An antibody Fv against bacterial ribosomal protein uS10

The target was uS10, a protein of the small subunit of the bacterial ribosome. All structures and binding effects described here were predicted by computation, and none was measured in a laboratory.

Target sequence: MATKPTTKKTTKKDEVQASKVRIVVRSFDYTIIDEAAKAIVETAERNGSMVSGPVPMPTKIKKFTVNRSFFVNKDARDQYEMRTHKRLIDIKEPTPKTIESLQNLHLPGGVEVEIKMI

Starting binder, heavy and light variable domains: VH: QVQLVQSGAEVQKPGASVKVSCKASGYTSNIASFNWVRQATGQGLEWMGWMGIQNGFKGYAQKFQGRVTLTRNTSISTAYMELTSLRSEDTAVYYCATTGRSLSGSPYPFDYWGQGTLVTVSS VL: DIQLTQSPSSLSASVGDSVTITCRASQGPDDYLAWYQQRPGKVPEVLIYAASSLASGVPSRFSGSGSGTDFTLTISSLQPEDVATYYCQKSVFFLITFGQGTRLEIK

Co-folded model of the target and the binder:
């Protein structure tokens, strides 16, 4: 068996930028988004990563009017709101175990999660 | 065994959008994620993004951030990639590929590949 | 972002030769490196994963080695069907990058 050469890297690091992962959570359901955000934070912390957040972002509100075909008249119209809730979670220097655990995390339906490097 | 079948070739004008589908069949319960990779004629492979099938986690390559959207419909085992603001340099074959579940939970390789979808962007 | 540099960009060898393709990553040290073969007109197929593990059905003449930032694909006893472009792939967290490819031709 050949001996693997071992190179000890002892140089002082000049400037190390810590990598950050930003997790963007979106949902139409306020309670589901908070449950998902909590699960993500707990998973990252359990794997030894430093976590910032969750940070609530301004809720995006869309309004529209729907005429009910069953009650076709002016007084039967409804106005509806579609609220999109958003949370940001930053993980500083995530470990590979953290990413693996997040990839396997079960979340409730109705949640969209996007992972970015920043 | 998993088979991935992609939607047919597309011709689009600059500034338009395209949405490519990728339907999985076979032992689809072993699929952890879908990945999207493109290849221009005579060029190398370029990873665009991934999406977890069960949890919906997704991530994009920086080059495509803001122009690509990945979605899925789990009831029909289909992944979608939409690319907007098309340019002539977006002309390429677009592949979907899967990663399987593994004991490590982070399986790299892309074990199954679709047949590819040619997207041509021309004026 | 991860950059992967393959060397050489192309090579030509005879049936029965042994060839070596290298892949250097801009960062490590994880071993989430895979090698893919793309034959002319075909979709890519995985050869090696986790730096050195052979994918199912891949002939034993293919081998992978390396760790950290330097990885090698070796093809011993080249066969005519090995004409292809070979790509390395590495991931760090969820970011995935392919090398630029190495085109292999048989004389």
């Amino acid at each position: 068996m050949a001996t693997k050469p071992t190179t000890k890297k002892t140089t002082k690091k000049d400037e190390v930028q810590a990598s950050k992962v930003r997790i963007v959570v979106r949902s139409f359901d306020y309670t589901i988004i908070d449950e998902a955000a909590k699960a993500i934070v707990e998973t990252a912390e359990r794997n030894g990563s430093m976590v910032s957040g969750p940070v609530p972002m301004p809720t995006k509100i869309k309004k529209f009017t729907v005429n009910r075909s069953f009650f076709v008249n002016k007084d039967a119209r409804d106005q509806y709101e579609m609220r999109t809730h958003k949370r940001l979670i930053d993980i500083k220097e995530p470990t590979p175990k953290t990413i693996e655990s997040l990839q396997n995390l079960h979340l409730p339906g109705g949640v969209e999660v996007e992972i970015k490097m920043i | 065994q998993v088979q991935l079948v992609q939607s047919g070739a597309e011709v689009q004008k600059p500034g338009a959008s395209v949405k490519v589908s990728c339907k999985a069949s076979g032992y689809t319960s072993n699929i952890a994620s879908f990945n999207w990779v493109r290849q221009a004629t005579g060029q190398g492979l370029e990873w665009m993004g991934w999406m977890g099938i069960q949890n919906g986690f997704k991530g994009y390559a920086q080059k495509f951030q803001g122009r690509v959207t990945l979605t899925r419909n789990t009831s029909i085992s289909t992944a979608y990639m939409e690319l907007t603001s098309l340019r002539s340099e977006d002309t390429a074959v677009y592949y979907c590929a899967t990663t399987g579940r593994s004991l490590s939970g982070s399986p790299y390789p892309f074990d199954y590949w679709g047949q590819g979808t040619l997207v041509t962007v021309s004026s | 972002d991860i950059q992967l540099t393959q060397s050489p960009s192309s090579l030509s060898a005879s049936v029965g030769d042994s060839v070596t393709i290298t892949c250097r990553a801009s960062q490590g040290p994880d071993d989430y490196l895979a090698w893919y073969q793309q034959r002319p007109g075909k979709v890519p197929e995985v050869l090696i994963y986790a730096a050195s593990s052979l994918a199912s059905g891949v002939p034993s003449r293919f081998s992978g080695s390396g760790s950290g930032t330097d990885f090698t694909l070796t093809i011993s006893s080249l066969q005519p069907e090995d004409v292809a472009t070979y790509y390395c792939q590495k991931s760090v967290f969820f970011l995935i990058t392919f090398g630029q490819g190495t085109r292999l031709e048989i004389k």

The site lay mainly along a helix and a neighbouring strand, running from about Pro94 to Met117. It combined hydrophobic side chains, such as Ile99, Leu102, Val113, Ile115 and Met117, with polar ones, such as Glu100, Gln103, Asn104, Glu112 and Glu114. Binder residues carry H: for the heavy chain or L: for the light, and are numbered sequentially along each chain rather than by an antibody scheme. Residues without a prefix belong to the target. Each variant was compared with the parent sequence, the best design up to that point.

1. H:Phe57Tyr + L:Phe93Leu + L:Leu95Ile seemed, in the prediction, to hurt binding badly, and the parent sequence was kept. H:Phe57, in CDR-H2, had rested against Ile40, Leu102, Leu107, Val113 and Ile115. In CDR-L3, L:Phe93 had covered Pro94, Ile99 and Met117, and L:Leu95 had also met Met117. The variant could not be placed reliably on the target, so its contacts were unknown. A tyrosine hydroxyl may have been costly in such oily surroundings, but any of the changes could have contributed.

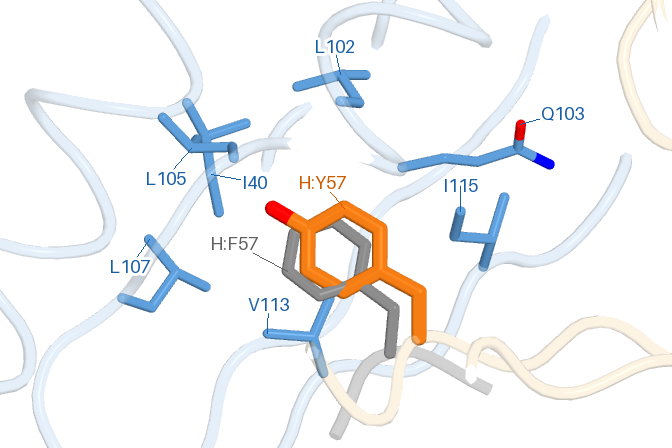
H:Phe57Tyr near Ile40, Leu102, Leu107, Val113 and Ile115, with the old side chain in gray, the new one in orange and target residues in blue. Dashes in these pictures mark polar contacts in a single prediction; the text counts only contacts that most of the models share.

2. The model gave essentially unaltered binding for H:Gly105Pro, and the parent sequence stayed. This CDR-H3 glycine had only grazed Glu100 and Gln103, and the proline made no lasting contact. Proline restricts a backbone far more than glycine does, but the loop apparently tolerated that.

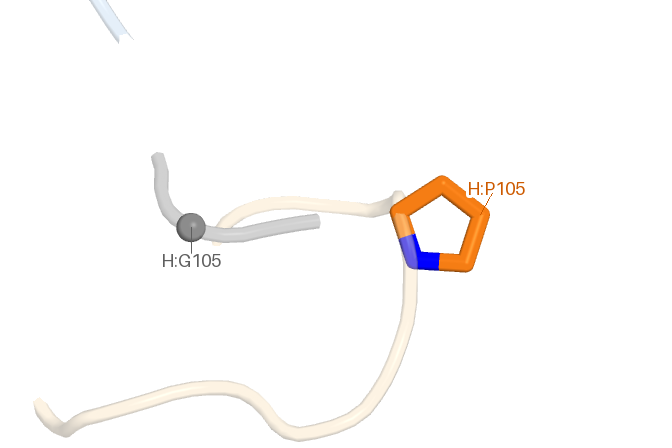
H:Gly105Pro, with the old binder laid onto the new pose and no target residue close enough to be drawn.

3. With H:Phe57Trp + H:Arg101Ile + L:Leu95Ser, the predicted outcome was a steep decline, and the changes were dropped. No dependable pose emerged. Tryptophan may have been too large for the hydrophobic patch around Leu102 and Ile115, and serine offered little to replace the leucine against Met117. H:Arg101, in CDR-H3, had only brushed Asn104. The three effects could not be separated.

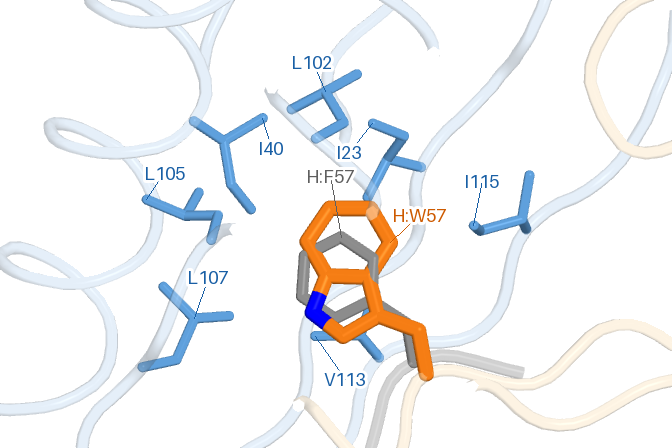
H:Phe57Trp among Ile23, Ile40, Leu102, Leu107, Val113 and Ile115.

4. L:Phe93Asn seemed not to matter for predicted binding, so the parent sequence stood. The asparagine gave up the ring's contact with Ile99 but kept Pro94 and Met117, reached Val21 and formed a hydrogen bond with Ser19. Next to it, L:Phe94 gained contact with Leu102. These gains plausibly offset the loss, and the position evidently did not require an aromatic ring.

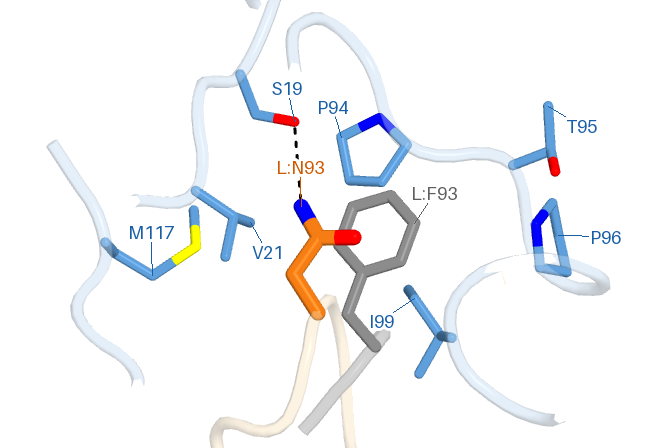
L:Phe93Asn with Ser19, Val21, Pro94, Ile99 and Met117.

5. For H:Ser104Lys, modelled binding was about the same, and the change was not kept. Both the old and the new CDR-H3 side chain made only glancing contact with Glu100. Lysine can pair with glutamate, but no salt bridge appeared, a reminder that nearby opposite charges also need suitable geometry.

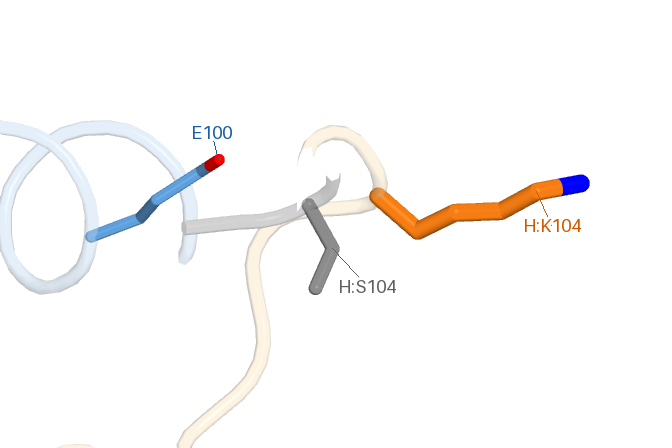
H:Ser104Lys beside Glu100.

6. H:Phe57Leu + H:Gly105Pro + L:Leu95Phe brought a predicted improvement and became the parent sequence. The pose shifted. H:Leu57 retained Leu102, Val113 and Ile115 while letting go of Ile40 and Leu107, and H:Asn55 took up contact with Leu107. L:Phe95 lay across Ile115, Lys116 and Met117, where leucine had reached only Met117. H:Pro105 had no persistent contact and had been neutral alone. The gain therefore probably came from a more compact side chain at H:57, a broader one at L:95, or both.

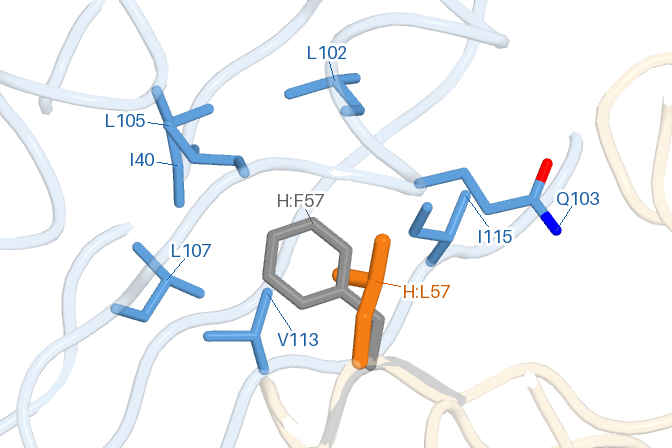
H:Phe57Leu with Ile40, Leu102, Leu107, Val113 and Ile115.

7. H:Asn55Phe + L:Phe94Thr + L:Phe95Val appeared to damage predicted binding severely and was set aside. The model found no trustworthy placement. H:Asn55 had hydrogen-bonded to the backbone of Leu102, Gln103 and Leu105, where the helix ends. An amide suits such exposed backbone groups, and a phenyl ring cannot make those bonds. The variant also removed the rings of L:Phe94, then against Ile99 and Gln103, and L:Phe95, so the cause remained uncertain.

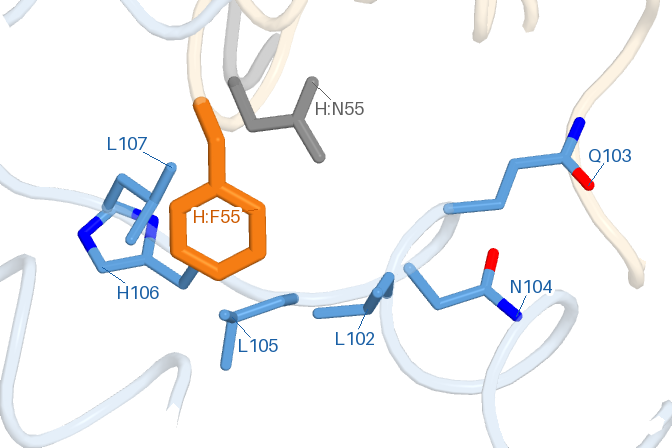
H:Asn55Phe near Leu102, Gln103, Leu105 and Leu107, with the variant laid onto the earlier design's pose.

8. The model indicated impaired binding for H:Ser106Met + H:Pro107Met + L:Phe95Ile, and the parent sequence was retained. L:Ile95 just skimmed Met117, losing the ring's coverage of Ile115 and Lys116. Neither CDR-H3 methionine settled against the target, although H:Ser106 had only grazed Gln103 and H:Pro107 had held no contact. The loss at L:95 was the most visible explanation, but removing a proline could also have loosened the heavy-chain loop.

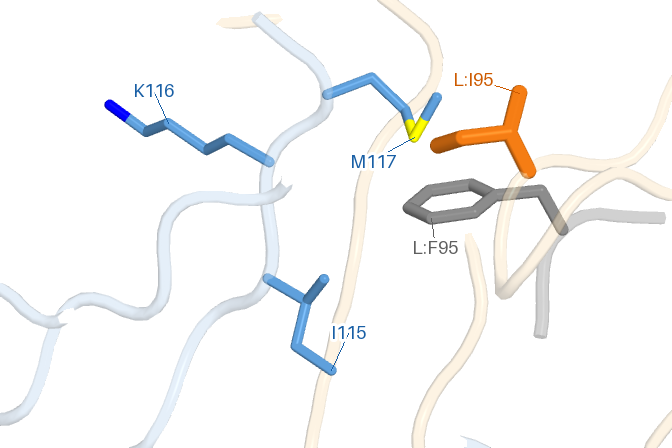
L:Phe95Ile opposite Ile115, Lys116 and Met117.

9. Changing CDR-H2 by H:Asn55Val + H:Gly56Pro + H:Leu57His led to a large predicted decline, and the variant was discarded. Its pose was unresolved. Valine could not reproduce the asparagine's bonds to the target backbone, and histidine put a polar ring where leucine had met Leu102, Val113 and Ile115. Proline may also have distorted the loop at a glycine that had lain lightly against Val113.

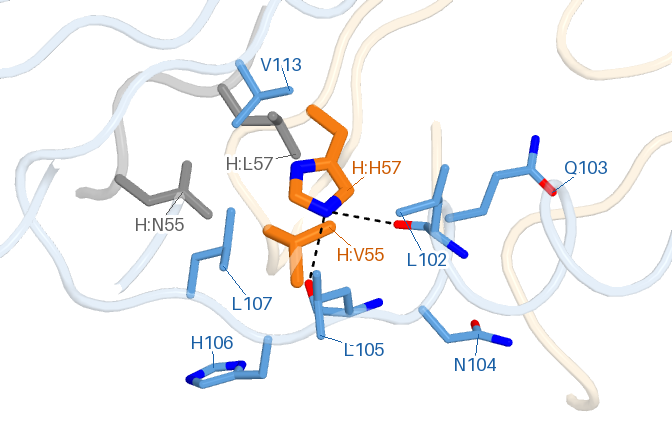
H:Leu57His and H:Asn55Val with Leu102, Gln103, Leu105, Leu107 and Val113.

10. H:Gly56Thr + L:Phe93Asn seemed to help predicted binding and became the parent sequence. Where glycine had hardly met the target, H:Thr56 hydrogen-bonded to the backbone of Val111 and Val113, a good use of a small hydroxyl side chain at a strand edge. L:Asn93 again exchanged Ile99 for Val21 while keeping Pro94 and Met117. Elsewhere, H:Gln54 came against Asn104 and H:Ser104 bonded to Glu100. Since L:Phe93Asn had been neutral in an earlier parent, threonine was the likelier contributor, though it was not tested alone.

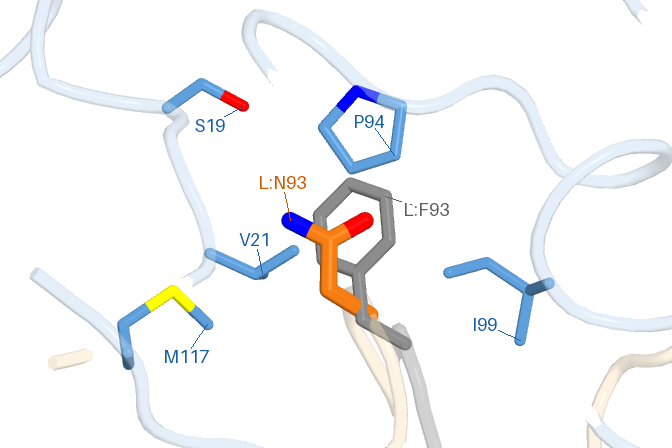
L:Phe93Asn with Ser19, Val21, Pro94, Ile99 and Met117.

11. For H:Ser33Tyr + H:Ser104Leu, modelled binding was much poorer, and neither change was kept. No credible pose was obtained. H:Ser33, in CDR-H1, had sat at the edge of contact with Gln103, and tyrosine may have crowded that space. Leucine could not keep the hydrogen bond from H:Ser104 to Glu100. Either could have been responsible.

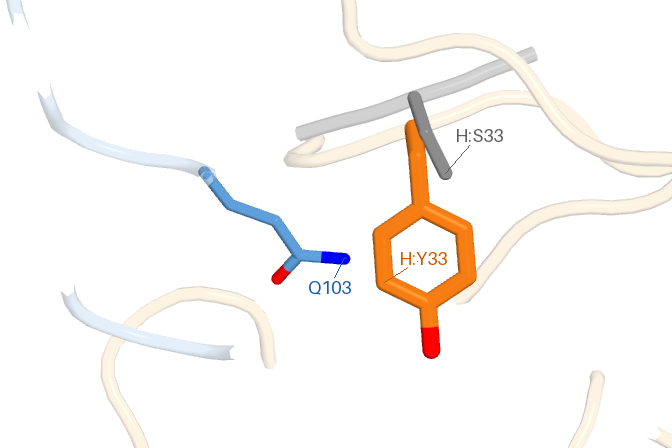
H:Ser33Tyr near Gln103.

12. With H:Ala32Thr + H:Arg101Ser, predicted binding fell sharply, so the parent sequence remained. In CDR-H1, the threonine merely traded alanine's faint contact with Gln103 for one with Asn104. H:Arg101 had by now formed a hydrogen bond with Asn104, whereas the shorter serine made no sustained contact. The bond between H:Ser104 and Glu100 also disappeared. CDR-H3 thus seemed to have lost some of its hold on the helix, although these contacts may not explain so large a drop.

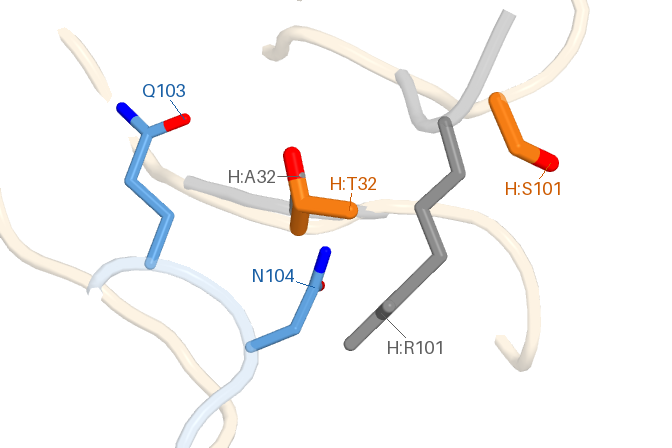
H:Ala32Thr and H:Arg101Ser with Gln103 and Asn104.

13. H:Arg101Phe + L:Phe95Ile appeared to hurt predicted binding greatly and was not carried forward. The pose was too uncertain to read. Phenylalanine could not replace arginine's bond to Asn104, and isoleucine had already covered the Ile115 to Met117 stretch poorly. Variant 8 had kept a pose despite L:Ile95, which hinted that H:Phe101 added harm, but the parent and accompanying changes differed.

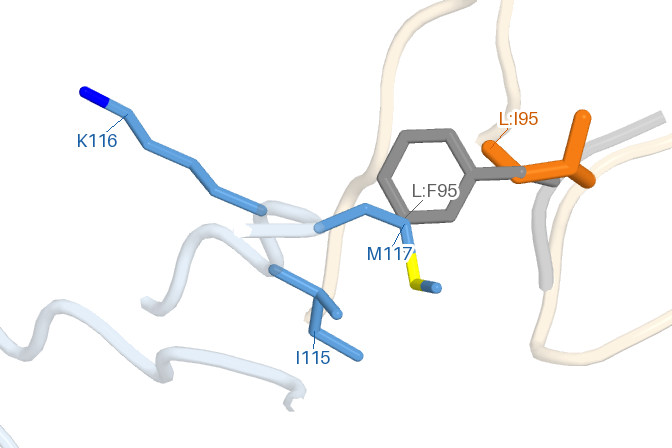
L:Phe95Ile with Ile115, Lys116 and Met117.

14. The model gave strongly impaired binding for H:Arg101Tyr + L:Phe95Leu, leaving the parent sequence in place. Again no reliable complex formed. Tyrosine can hydrogen-bond, but lacks arginine's charge and flexibility in approaching Asn104. Leucine was the starting residue at L:95, where it had reached only Met117 yet allowed a pose. That cast some suspicion on H:Tyr101 without isolating it.

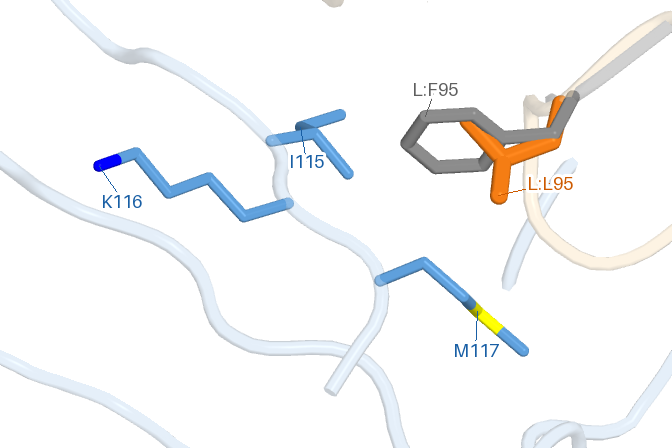
L:Phe95Leu with Ile115, Lys116 and Met117.

15. The single change H:Gly52Ala gave a predicted improvement and became the parent sequence. The CDR-H2 glycine had made no regular contact, while the new methyl group rested against Gln103, probably filling a small gap and perhaps steadying the loop. The gain came even though H:Lys58 lost its nonpolar contact with Glu112, H:Ser104 its bond to Glu100, and L:Asn93 its contact with Pro94. Those interactions were apparently dispensable.

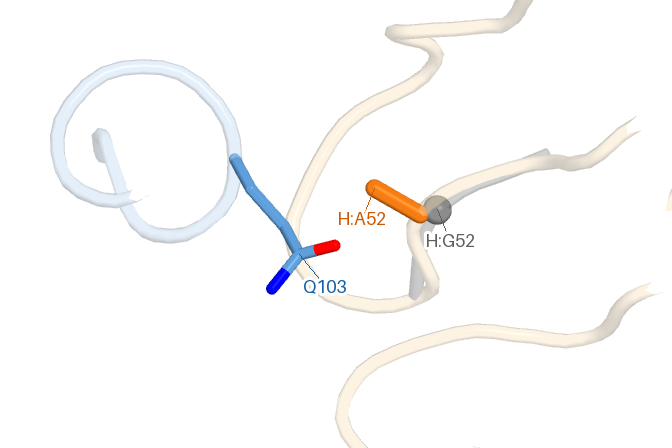
H:Gly52Ala beside Gln103.

16. H:Ala32Glu + H:Ser33Asn + L:Phe94Asn seemed to help binding in the model and was adopted. H:Ala32 and H:Ser33 had only brushed Gln103. Now H:Glu32 hydrogen-bonded to Gln103 and Asn104, and H:Asn33 to Gln103. L:Asn94 kept the ring's contact with Ile99, gave up Glu100 and also bonded to Gln103. Surrounding this amide with polar partners plausibly outweighed the costs: H:Glu32 lay near the like-charged Glu100, H:Arg101 lost its bond to Asn104, and H:Lys58 no longer leaned on Glu114. No single change could be credited.

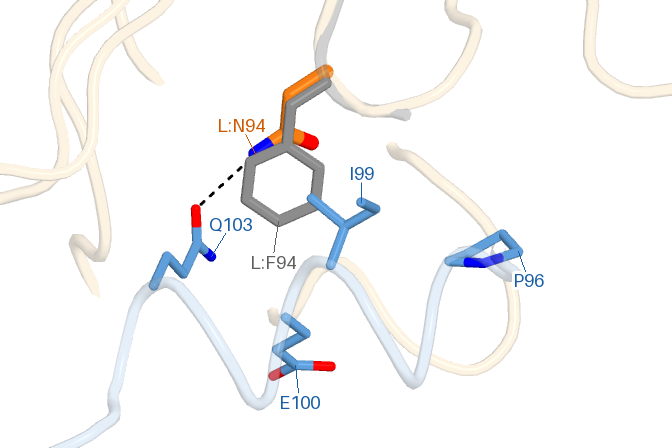
L:Phe94Asn with Pro96, Ile99, Glu100 and Gln103.

Variant 16 was the best design overall, with a confidently modelled interface and far better predicted binding than the start. It carried H:Ala32Glu + H:Ser33Asn + H:Gly52Ala + H:Gly56Thr + H:Phe57Leu + H:Gly105Pro + L:Phe93Asn + L:Phe94Asn + L:Leu95Phe.

Final binder: VH: QVQLVQSGAEVQKPGASVKVSCKASGYTSNIENFNWVRQATGQGLEWMGWMAIQNTLKGYAQKFQGRVTLTRNTSISTAYMELTSLRSEDTAVYYCATTGRSLSPSPYPFDYWGQGTLVTVSS VL: DIQLTQSPSSLSASVGDSVTITCRASQGPDDYLAWYQQRPGKVPEVLIYAASSLASGVPSRFSGSGSGTDFTLTISSLQPEDVATYYCQKSVNNFITFGQGTRLEIK

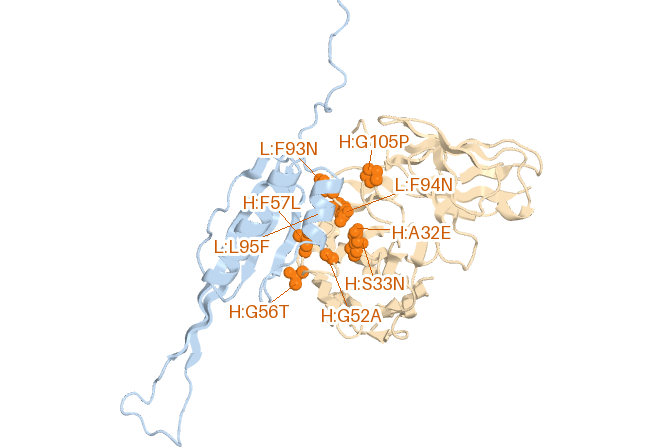
The whole final complex, with the target in pale blue, the binder in pale orange and the side chains that differ from the start as orange spheres.

The predictions favored a binder that matched each part of the site with its own chemistry. Along the strand and helix end, CDR-H2 supplied backbone recognition: an amide at H:55, a small hydroxyl at H:56, and the main chain of H:Lys58 paired with Val113 and Ile115, while the lysine side chain formed a salt bridge with Glu112. The hydrophobic patch of Leu102, Val113 and Ile115 suited leucine at H:57, and the stretch from Ile115 to Met117 suited a broad ring at L:95. Around Gln103 and Asn104, the predictions favored a methyl group at H:52 and hydrogen-bonding side chains at H:32, H:33 and L:94. L:93 accepted either phenylalanine or asparagine, and lysine at H:104 or proline at H:105 made little difference alone.

The predictions disfavored variants with hydrophobic replacements for H:Asn55, polar or larger rings at H:57, tyrosine at H:33, or smaller side chains in place of L:Phe95. Every variant that replaced H:Arg101 also fared far worse, although its bond to Asn104 was absent from the final design, so its role may have been partly structural. All these disfavored changes came in combinations, which makes them reasons for caution rather than isolated effects.